# Exploring a minibinder for a DUF3891 protein, mutation by mutation

A tryptophan sits in a loop at the binding site of our target, a DUF3891 family protein from Saccharibacillus. The rest of the site mixes loops and helices, with nonpolar side chains alongside charged ones.

Target sequence: MGDLPMIIRETEKAFVLVQQHDHARFSGEAAAKFRDEWFKMDKVEESPNMPAVTKEAIVLGVTEHDRGWIRPDDTPVWDDHLHAPYSFNEYPLLPKITFYRMGVDELEEKHPYSALLSSMYYSVFEDLQKSEREEVLEFVHHEEQRQQRLAILYSGVEQETLLLHRQILQTCDGISLYVCLNASGIGKEDEHPWFKDGVPGSEPFGGGGLLQLNWIDDRTVKADPSPFAGEFVGTLREKAVPKDRIREVGIAQAYEETEWAEREIRFV

Starting minibinder, 72 residues long: MSEFEVDVRDAVELLREYFENADDDDDDDDFDEELFKELYDYFKKELASGNIDEDDDDVVVFLQLFEAFLRR

Computed backbone of the complex, before any changes:
Amino acid sequence: MGDLPMIIRETEKAFVLVQQHDHARFSGEAAAKFRDEWFKMDKVEESPNMPAVTKEAIVLGVTEHDRGWIRPDDTPVWDDHLHAPYSFNEYPLLPKITFYRMGVDELEEKHPYSALLSSMYYSVFEDLQKSEREEVLEFVHHEEQRQQRLAILYSGVEQETLLLHRQILQTCDGISLYVCLNASGIGKEDEHPWFKDGVPGSEPFGGGGLLQLNWIDDRTVKADPSPFAGEFVGTLREKAVPKDRIREVGIAQAYEETEWAEREIRFV
Amino acid sequence: MSEFEVDVRDAVELLREYFENADDDDDDDDFDEELFKELYDYFKKELASGNIDEDDDDVVVFLQLFEAFLRR
Repeated sequence: MGDLPMIIRETEKAFVLVQQHDHARFSGEAAAKFRDEWFKMDKVEESPNMPAVTKEAIVLGVTEHDRGWIRPDDTPVWDDHLHAPYSFNEYPLLPKITFYRMGVDELEEKHPYSALLSSMYYSVFEDLQKSEREEVLEFVHHEEQRQQRLAILYSGVEQETLLLHRQILQTCDGISLYVCLNASGIGKEDEHPWFKDGVPGSEPFGGGGLLQLNWIDDRTVKADPSPFAGEFVGTLREKAVPKDRIREVGIAQAYEETEWAEREIRFV
Repeated sequence: MSEFEVDVRDAVELLREYFENADDDDDDDDFDEELFKELYDYFKKELASGNIDEDDDDVVVFLQLFEAFLRR
């Protein structure tokens, strides 16, 4: 669970597709609404070659953690074996790490701390960590070297604080995926199984466990406990690409001609 | 075999170059459009000949991404 290709939810008659850019923006909007206490840290000092660690830098890391996917975001790819677009579980590793690498490289140019958080998040991806493929091993090694270099640059940030900031990223990624992967108003028992125990990685924010999410009506998600400073309202756009149209003209054309729809989701 | 040998790393690198240059001006950057088309044709030939595993999802996805580029 993390940086993914286009996010896919299947219904009886359609594939509902969310672009990674829109998902990541929603994640960043959620992070910006976390209570200020999660962003405070003691004695974080700025230097000429080290941009400051601020709430804005952390939110940038959340917002841009899927940056590598912006360019292929309008290009759903079809899996002929499953008769569906490639989901995150089936998306091949080599294209995937190509986009990851591009995204972190570009994010580092914007803010090295934001890139450090994004790179650290890849370390929790089992498919990357368990692969024996040479190209994936090289990617993992490259990102470990990036993390070591950037951690030295930011050695004034305590390790516990750095981990908490990475967990903000992971948790907000999960909050966004929760609304992307579940139909509005879905019953808790029918939700995507990733969320059966709460939002993965959200221990700091869960009050003794994981952060719990559930729809309480078709526009409102309850967060228990809430990490937000008051109410969070986000907007997510998606395309519901009809299965019949995909059979007629293929996924690329069916996606292109499908109109955008928007959902507004309120977290209480 | 074709006039050149291609491995998956070459395809990965060309795809990366294409996407890195997509928002730049269209001057004489590092992107070689002729090489890109030759690589695409090479993969299509190798797939059709059975020299590349048609169940190799990396190749299948790269081909779909290449086709999207050529459509633009």

Every structure and binding effect here is computed rather than measured. Each candidate is made from the best design so far and compared with it, and all mutations are in the binder.

## Candidate 1: p.Asp55Tyr, p.Asp58Glu and p.Phe62Leu

Might this triple variant be expected to bind the target more poorly?

Result: No, it is predicted to bind better, and it becomes the best design so far.

In the binder's helix 4, the longer Glu58 keeps the aspartate's contacts: a salt bridge to target Arg133, a hydrogen bond to the Leu94 backbone, and packing against Pro92, Leu94 and Pro95. Binder Leu62 gives up the phenylalanine's contacts with target Leu94 and Pro95. In a binder loop, Tyr55 rests against target His81, replacing a hydrogen bond. This comparison cannot assign credit to any one mutation.

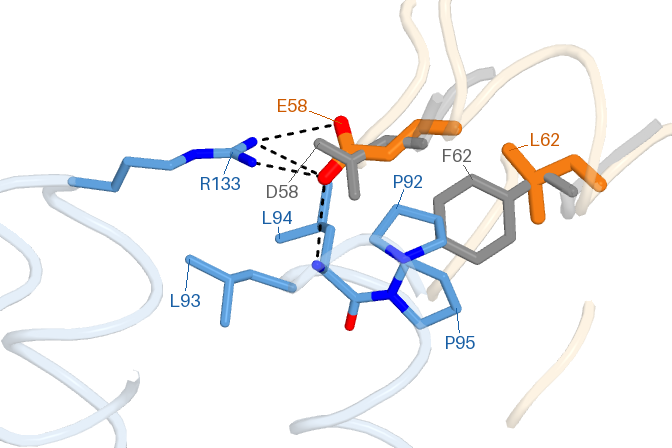
p.Asp58Glu and p.Phe62Leu, with old side chains in gray and new ones in orange, near target Leu94, Pro95 and Arg133 in blue. The close-ups each come from a single predicted structure, whose polar contacts are dashed; the text counts only contacts that most of the models share.

## Candidate 2: p.Glu58Phe

Should I prioritize p.Glu58Phe when choosing which binders to make?

Result: No, deprioritize it; predicted binding falls sharply.

Phenylalanine can neither pair with target Arg133 in a salt bridge nor accept a hydrogen bond from the Leu94 backbone. The variant cannot be placed reliably on the target, but the missing carboxylate is a plausible cause.

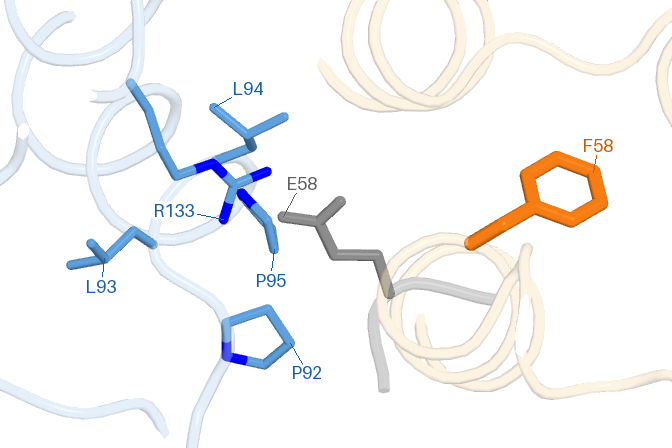
p.Glu58Phe beside target Pro92, Leu94, Pro95 and Arg133.

## Candidate 3: p.Asp57Glu and p.Arg71Met

What consequence would you predict for target engagement?

Result: Engagement is predicted to weaken, so neither mutation is kept.

Both positions lie in the binder's helix 4. Asp57 hydrogen-bonds to target Tyr86 and touches Pro92, while binder Arg71 forms a salt bridge with target Glu256. A longer acid could misalign the hydrogen bond, and methionine cannot form the bridge. Without a dependable model of the complex, either explanation remains open.

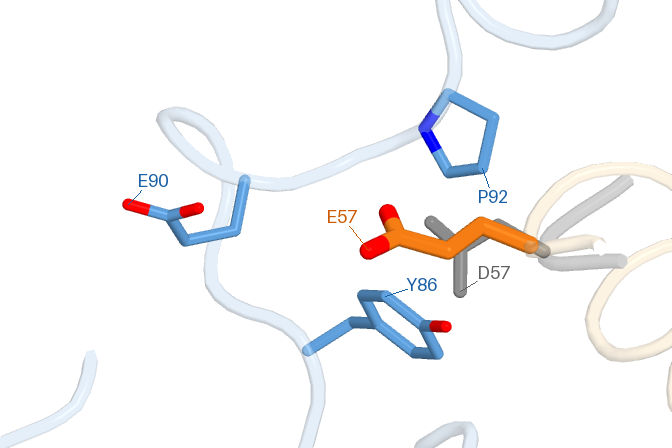
p.Asp57Glu near target Tyr86, Glu90 and Pro92.

## Candidate 4: p.Tyr55Asp

What's p.Tyr55Asp likely to do to binding?

Result: Likely nothing, as predicted binding is about the same. Tyr55 stays.

The restored aspartate only grazes target His81, and binder Arg72 loses its links to target Asp74 and Thr75. This reversal suggests that the first candidate's gain comes from position 58, position 62 or both.

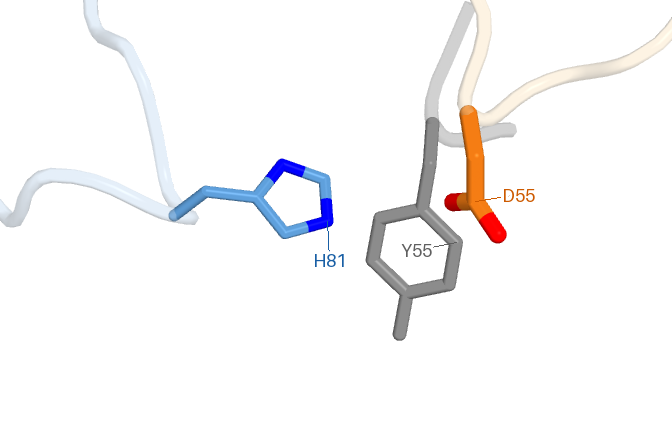
p.Tyr55Asp next to target His81.

## Candidate 5: p.Val12Ala and p.Leu65Phe

Does this pair make a better binder?

Result: No, the prediction is a worse one, and the pair is dropped.

Val12, in the binder's helix 1, nestles against target Leu94, Pro95 and Thr98. Leu65, in its helix 4, meets target Thr75, Val77 and Phe99. Shrinking one side chain while enlarging the other may upset the fit, though the variant's placement is too uncertain to show how.

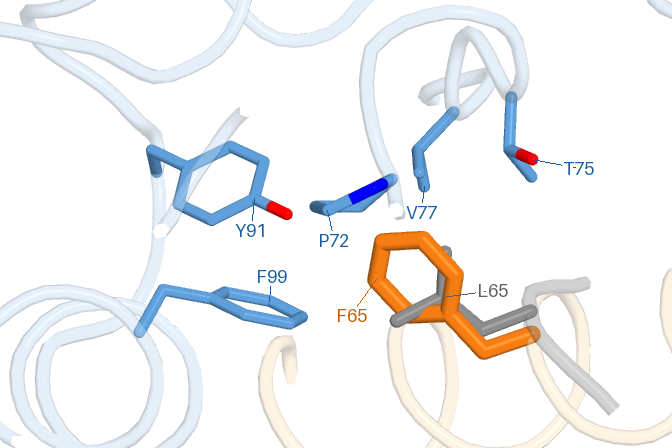
p.Leu65Phe among target Pro72, Thr75, Val77, Tyr91 and Phe99.

## Candidate 6: p.Phe19Gln

Might the p.Phe19Gln variant be expected to bind more poorly?

Result: Yes, poorer binding is expected, so Phe19 stays.

From the binder's helix 1, Phe19 lies against target Arg71, Phe99 and Met102, and its backbone hydrogen-bonds to that arginine. No trustworthy binding mode emerges for the variant. Polar glutamine is probably a poor substitute for an aromatic ring on this largely greasy patch.

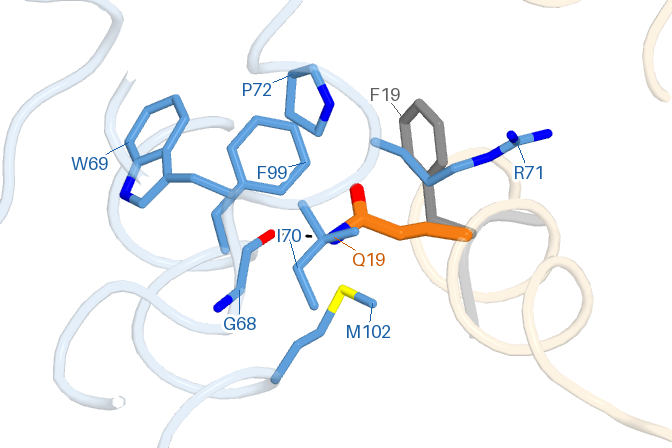
p.Phe19Gln near target Arg71, Pro72, Phe99 and Met102.

## Candidate 7: p.Leu65Val and p.Arg72Gly

Should I put this pair high on the list to make?

Result: No, set it aside; computed binding drops a long way.

Valine has less reach than leucine toward target Thr75, Val77 and Phe99. Glycine at the binder's C terminus removes the side chain that bonds with target Asp74 and Thr75. Both losses could matter, and there is no reliable structure to separate them.

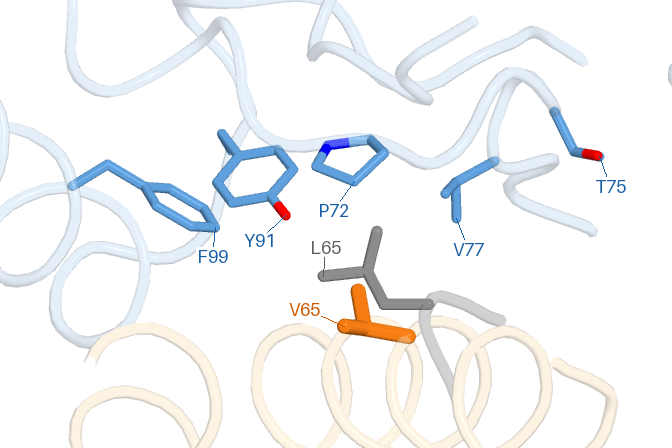
p.Leu65Val with target Thr75, Val77 and Phe99.

## Candidate 8: p.Glu58Leu and p.Ala68Leu

How would you expect these mutations to affect target engagement?

Result: Much weaker engagement is predicted, and both are discarded.

Leucine at binder position 58 cannot make glutamate's polar bonds to target Arg133 and Leu94. At position 68, also in helix 4, it may crowd target Thr75, which alanine already touches. Both ideas are inferences, since the variant finds no convincing position on the target.

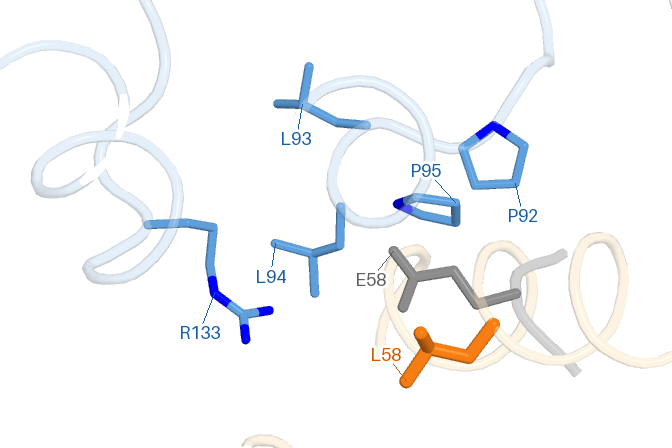
p.Glu58Leu beside target Pro92, Leu94, Pro95 and Arg133.

## Candidate 9: p.Phe19Glu and p.Gln64Asn

What is this combination likely to do to binding?

Result: Likely diminish it, by the prediction, so neither mutation carries forward.

Binder Glu19 would bring a charge to target Phe99 and Met102. In the binder's helix 4, Gln64 contacts target Val77 and Trp78 and hydrogen-bonds to the tryptophan's backbone, which the shorter asparagine may not reach. The modelled complex is too uncertain to check either idea.

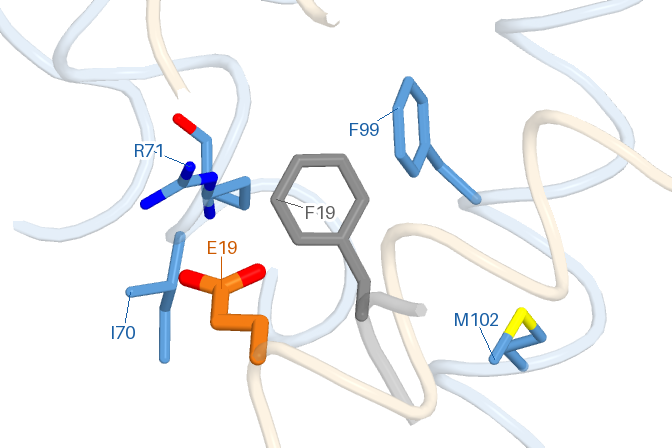
p.Phe19Glu near target Ile70, Arg71, Phe99 and Met102.

## Candidate 10: p.Val60Asn and p.Leu65Phe

Do these helix 4 mutations make a better binder?

Result: Yes, a far better one is predicted, and it becomes the best design so far.

Where binder Val60 simply touches target Tyr86, Asn60 hydrogen-bonds to both Tyr86 and the Trp78 backbone. Binder Phe65 keeps the leucine's partners and also reaches target Pro72. Elsewhere, binder Leu15 meets target Phe99, while Glu58 slips off target Pro95 and Arg72 loses its bonds to target Asp74 and Thr75.

New hydrogen bonds and fuller packing plausibly outweigh those losses. Phe65 also appears in candidate 5, so its partner mutation evidently matters, but its own contribution is unknown.

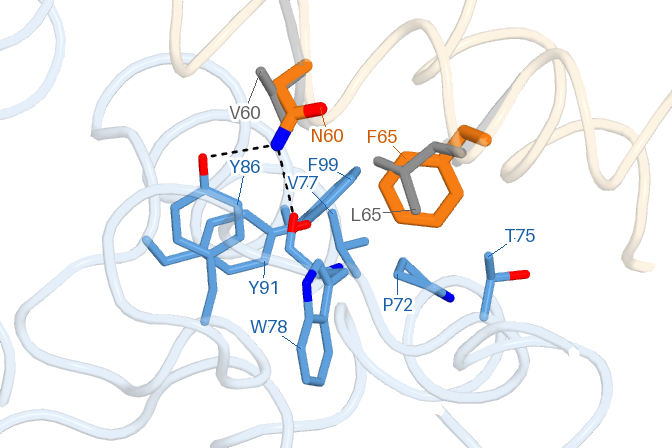
p.Val60Asn and p.Leu65Phe with target Pro72, Val77, Trp78, Tyr86 and Phe99.

## Candidate 11: p.Phe19Glu, p.Glu20His and p.Glu58Arg

Might this trio be expected to weaken binding?

Result: Yes, far poorer binding is expected, and none of the three is kept.

The binder loses its ring against target Phe99 and Met102, and Arg58 would face target Arg133 with the same charge. Either could be costly. With no credible bound structure, the effect of histidine at loop position 20, where glutamate touches target Met102, is unclear.

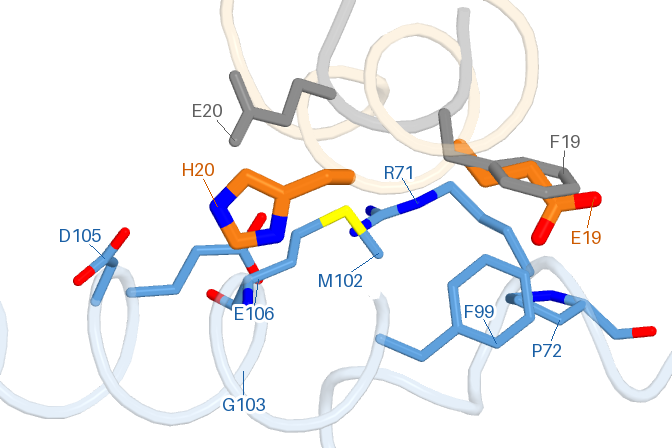
p.Phe19Glu and p.Glu20His, laid onto the earlier design's pose, near target Arg71, Phe99, Met102 and Glu106.

## Candidate 12: p.Arg16Glu

Should I prioritize p.Arg16Glu?

Result: No, pass it over; predicted binding falls.

Arg16, in the binder's helix 1, leans on target Thr98. Glutamate keeps that contact, adds target Met102 and forms a salt bridge with Arg101. However, binder Phe19 and Glu20 both lose touch with Met102, which may offset the gain. A new salt bridge does not guarantee a better interface.

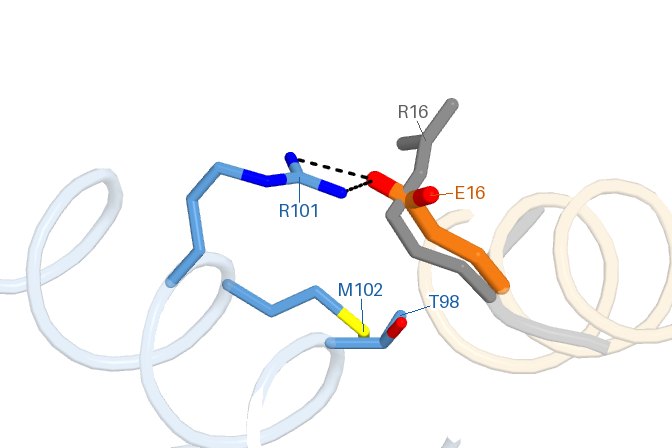
p.Arg16Glu alongside target Thr98, Arg101 and Met102.

## Candidate 13: p.Glu20Arg

What consequence would you predict for p.Glu20Arg?

Result: Stronger engagement is predicted, making this the best design so far.

Binder Arg20 still lies against target Met102, and its backbone now hydrogen-bonds to target Arg71. The following binder loop engages too: the Asn21 backbone bonds to target Glu106, Ala22 meets target Ile70, and Asp23 pairs with target Arg67. Swapping a negative charge for a positive one near the target's Glu106 may help this very acidic loop settle.

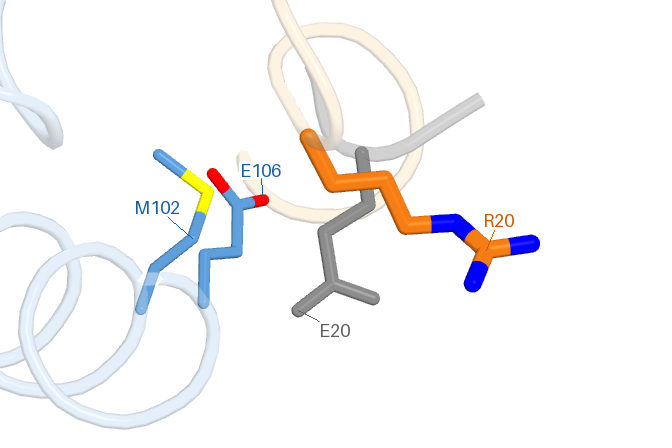
p.Glu20Arg near target Met102 and Glu106.

## Candidate 14: p.Arg16Leu and p.Glu58Ala

What are these two mutations likely to do to binding?

Result: They are predicted to diminish it greatly, so both are dropped.

Binder Ala58 still touches target Leu94 and Pro95 but loses Pro92, the hydrogen bond and the salt bridge. Binder position 16 shifts from target Thr98 and Met102 to Pro95 and Phe99, while Phe19 comes away from target Phe99 and Met102. New polar links from binder Arg20 and Tyr55 apparently cannot make up for disturbing both helices.

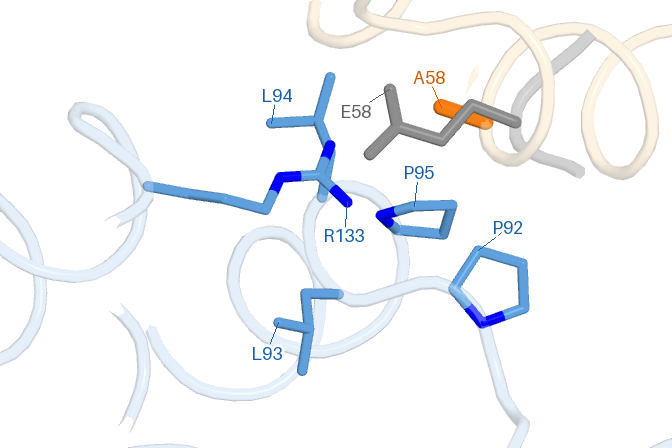
p.Glu58Ala beside target Pro92, Leu94, Pro95 and Arg133.

## Candidate 15: p.Val8Lys, p.Glu54Asp and p.Tyr55Asp

Does this set make a better binder?

Result: No, a far worse one is predicted, and the set is not kept.

Val8, in the binder's helix 1, only brushes target Leu94, whereas lysine puts a positive charge near target Arg133. Binder positions 54 and 55 make no lasting target contact before or after. Binder Val12, Asn21 and Ala22 lose contacts, although Asp23 and Val61 gain some. Repulsion is a plausible contributor.

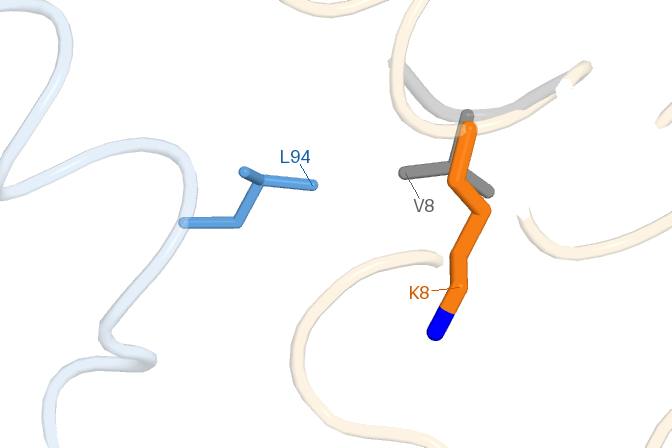
p.Val8Lys next to target Leu94.

## Candidate 16: p.Val12Ala, p.Arg16Glu and p.Asp53Pro

Might this variant be expected to bind more poorly?

Result: Yes, much poorer binding is expected, so the best design so far stands.

Binder Ala12 keeps target Leu94 but no longer reaches Pro95 or Thr98. Glu16 again pairs with target Arg101, this time with binder Phe19 staying on Met102, and loop position 53 remains without a steady contact. The binder also loses the contacts that Asn21, Ala22 and Asp23 gain in candidate 13. Thinner packing and a loosened loop may both contribute.

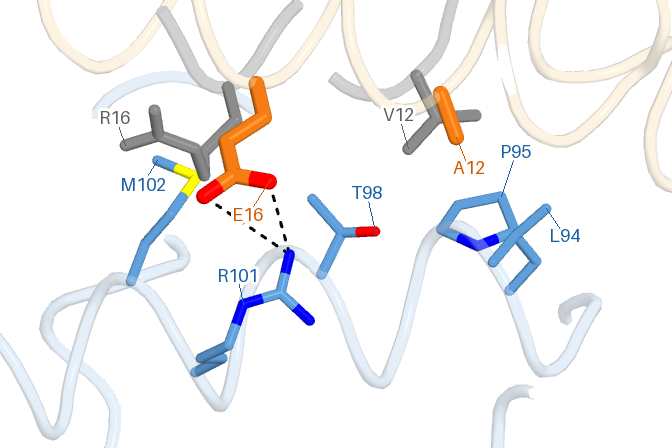
p.Val12Ala and p.Arg16Glu with target Leu94, Pro95, Thr98, Arg101 and Met102.

## Candidate 17: p.Val8Lys

Should I prioritize p.Val8Lys on its own?

Result: No, deprioritize it; predicted binding falls.

Binder Lys8 again approaches target Arg133, supporting the idea of charge repulsion. Binder Asp23 loses a salt bridge with target Lys110, while Tyr55 regains contact with target His81. The setback is smaller than in candidate 15, suggesting that the loop mutations add to the cost there, though the contacts do not show why.

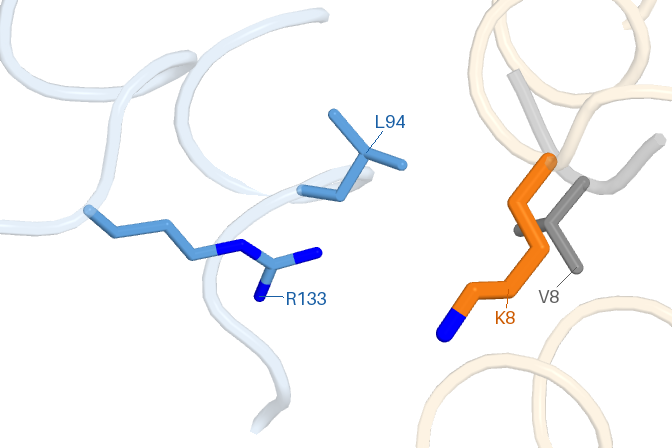
p.Val8Lys near target Leu94 and Arg133.

## What this target wants from a binder

The best design overall is candidate 13, which carries p.Glu20Arg, p.Asp55Tyr, p.Asp58Glu, p.Val60Asn, p.Phe62Leu and p.Leu65Phe. It is predicted to bind far better than the start, with a confidently modelled interface.

Final sequence: MSEFEVDVRDAVELLREYFRNADDDDDDDDFDEELFKELYDYFKKELASGNIDEYDDEVNVLLQFFEAFLRR

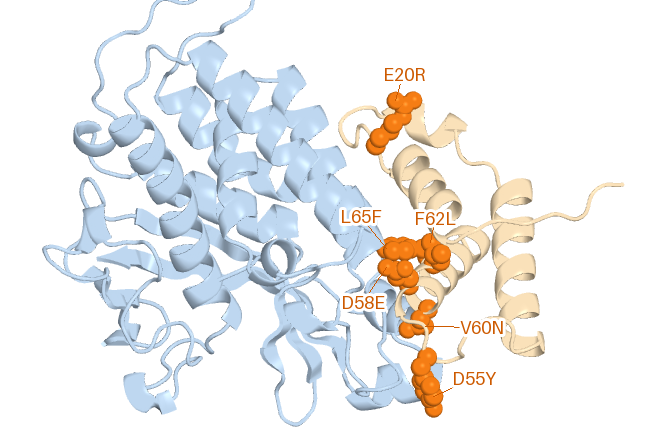
The final complex, with the target in pale blue, the binder in pale orange and side chains that differ from the start as orange spheres.

On the binder's helix 4, the predictions favor an acid at position 58 to meet target Arg133 and the Leu94 backbone. Every candidate lacking it fares far worse, although only phenylalanine is tested alone. They also favor Asn60 together with Phe65: an amide for target Trp78 and Tyr86, and a ring for the patch around Val77 and Phe99. Binder Asp57, Val61 and Gln64 complete this face.

On helix 1, they favor aromatic Phe19 against target Phe99 and Met102, arginine over glutamate at position 16 and, less certainly, valine's bulk at position 12. In the next loop, arginine is preferred to glutamate at position 20.

The predictions argue against positive charge near target Arg133, polar replacements for binder Phe19, and trading established packing for a new salt bridge.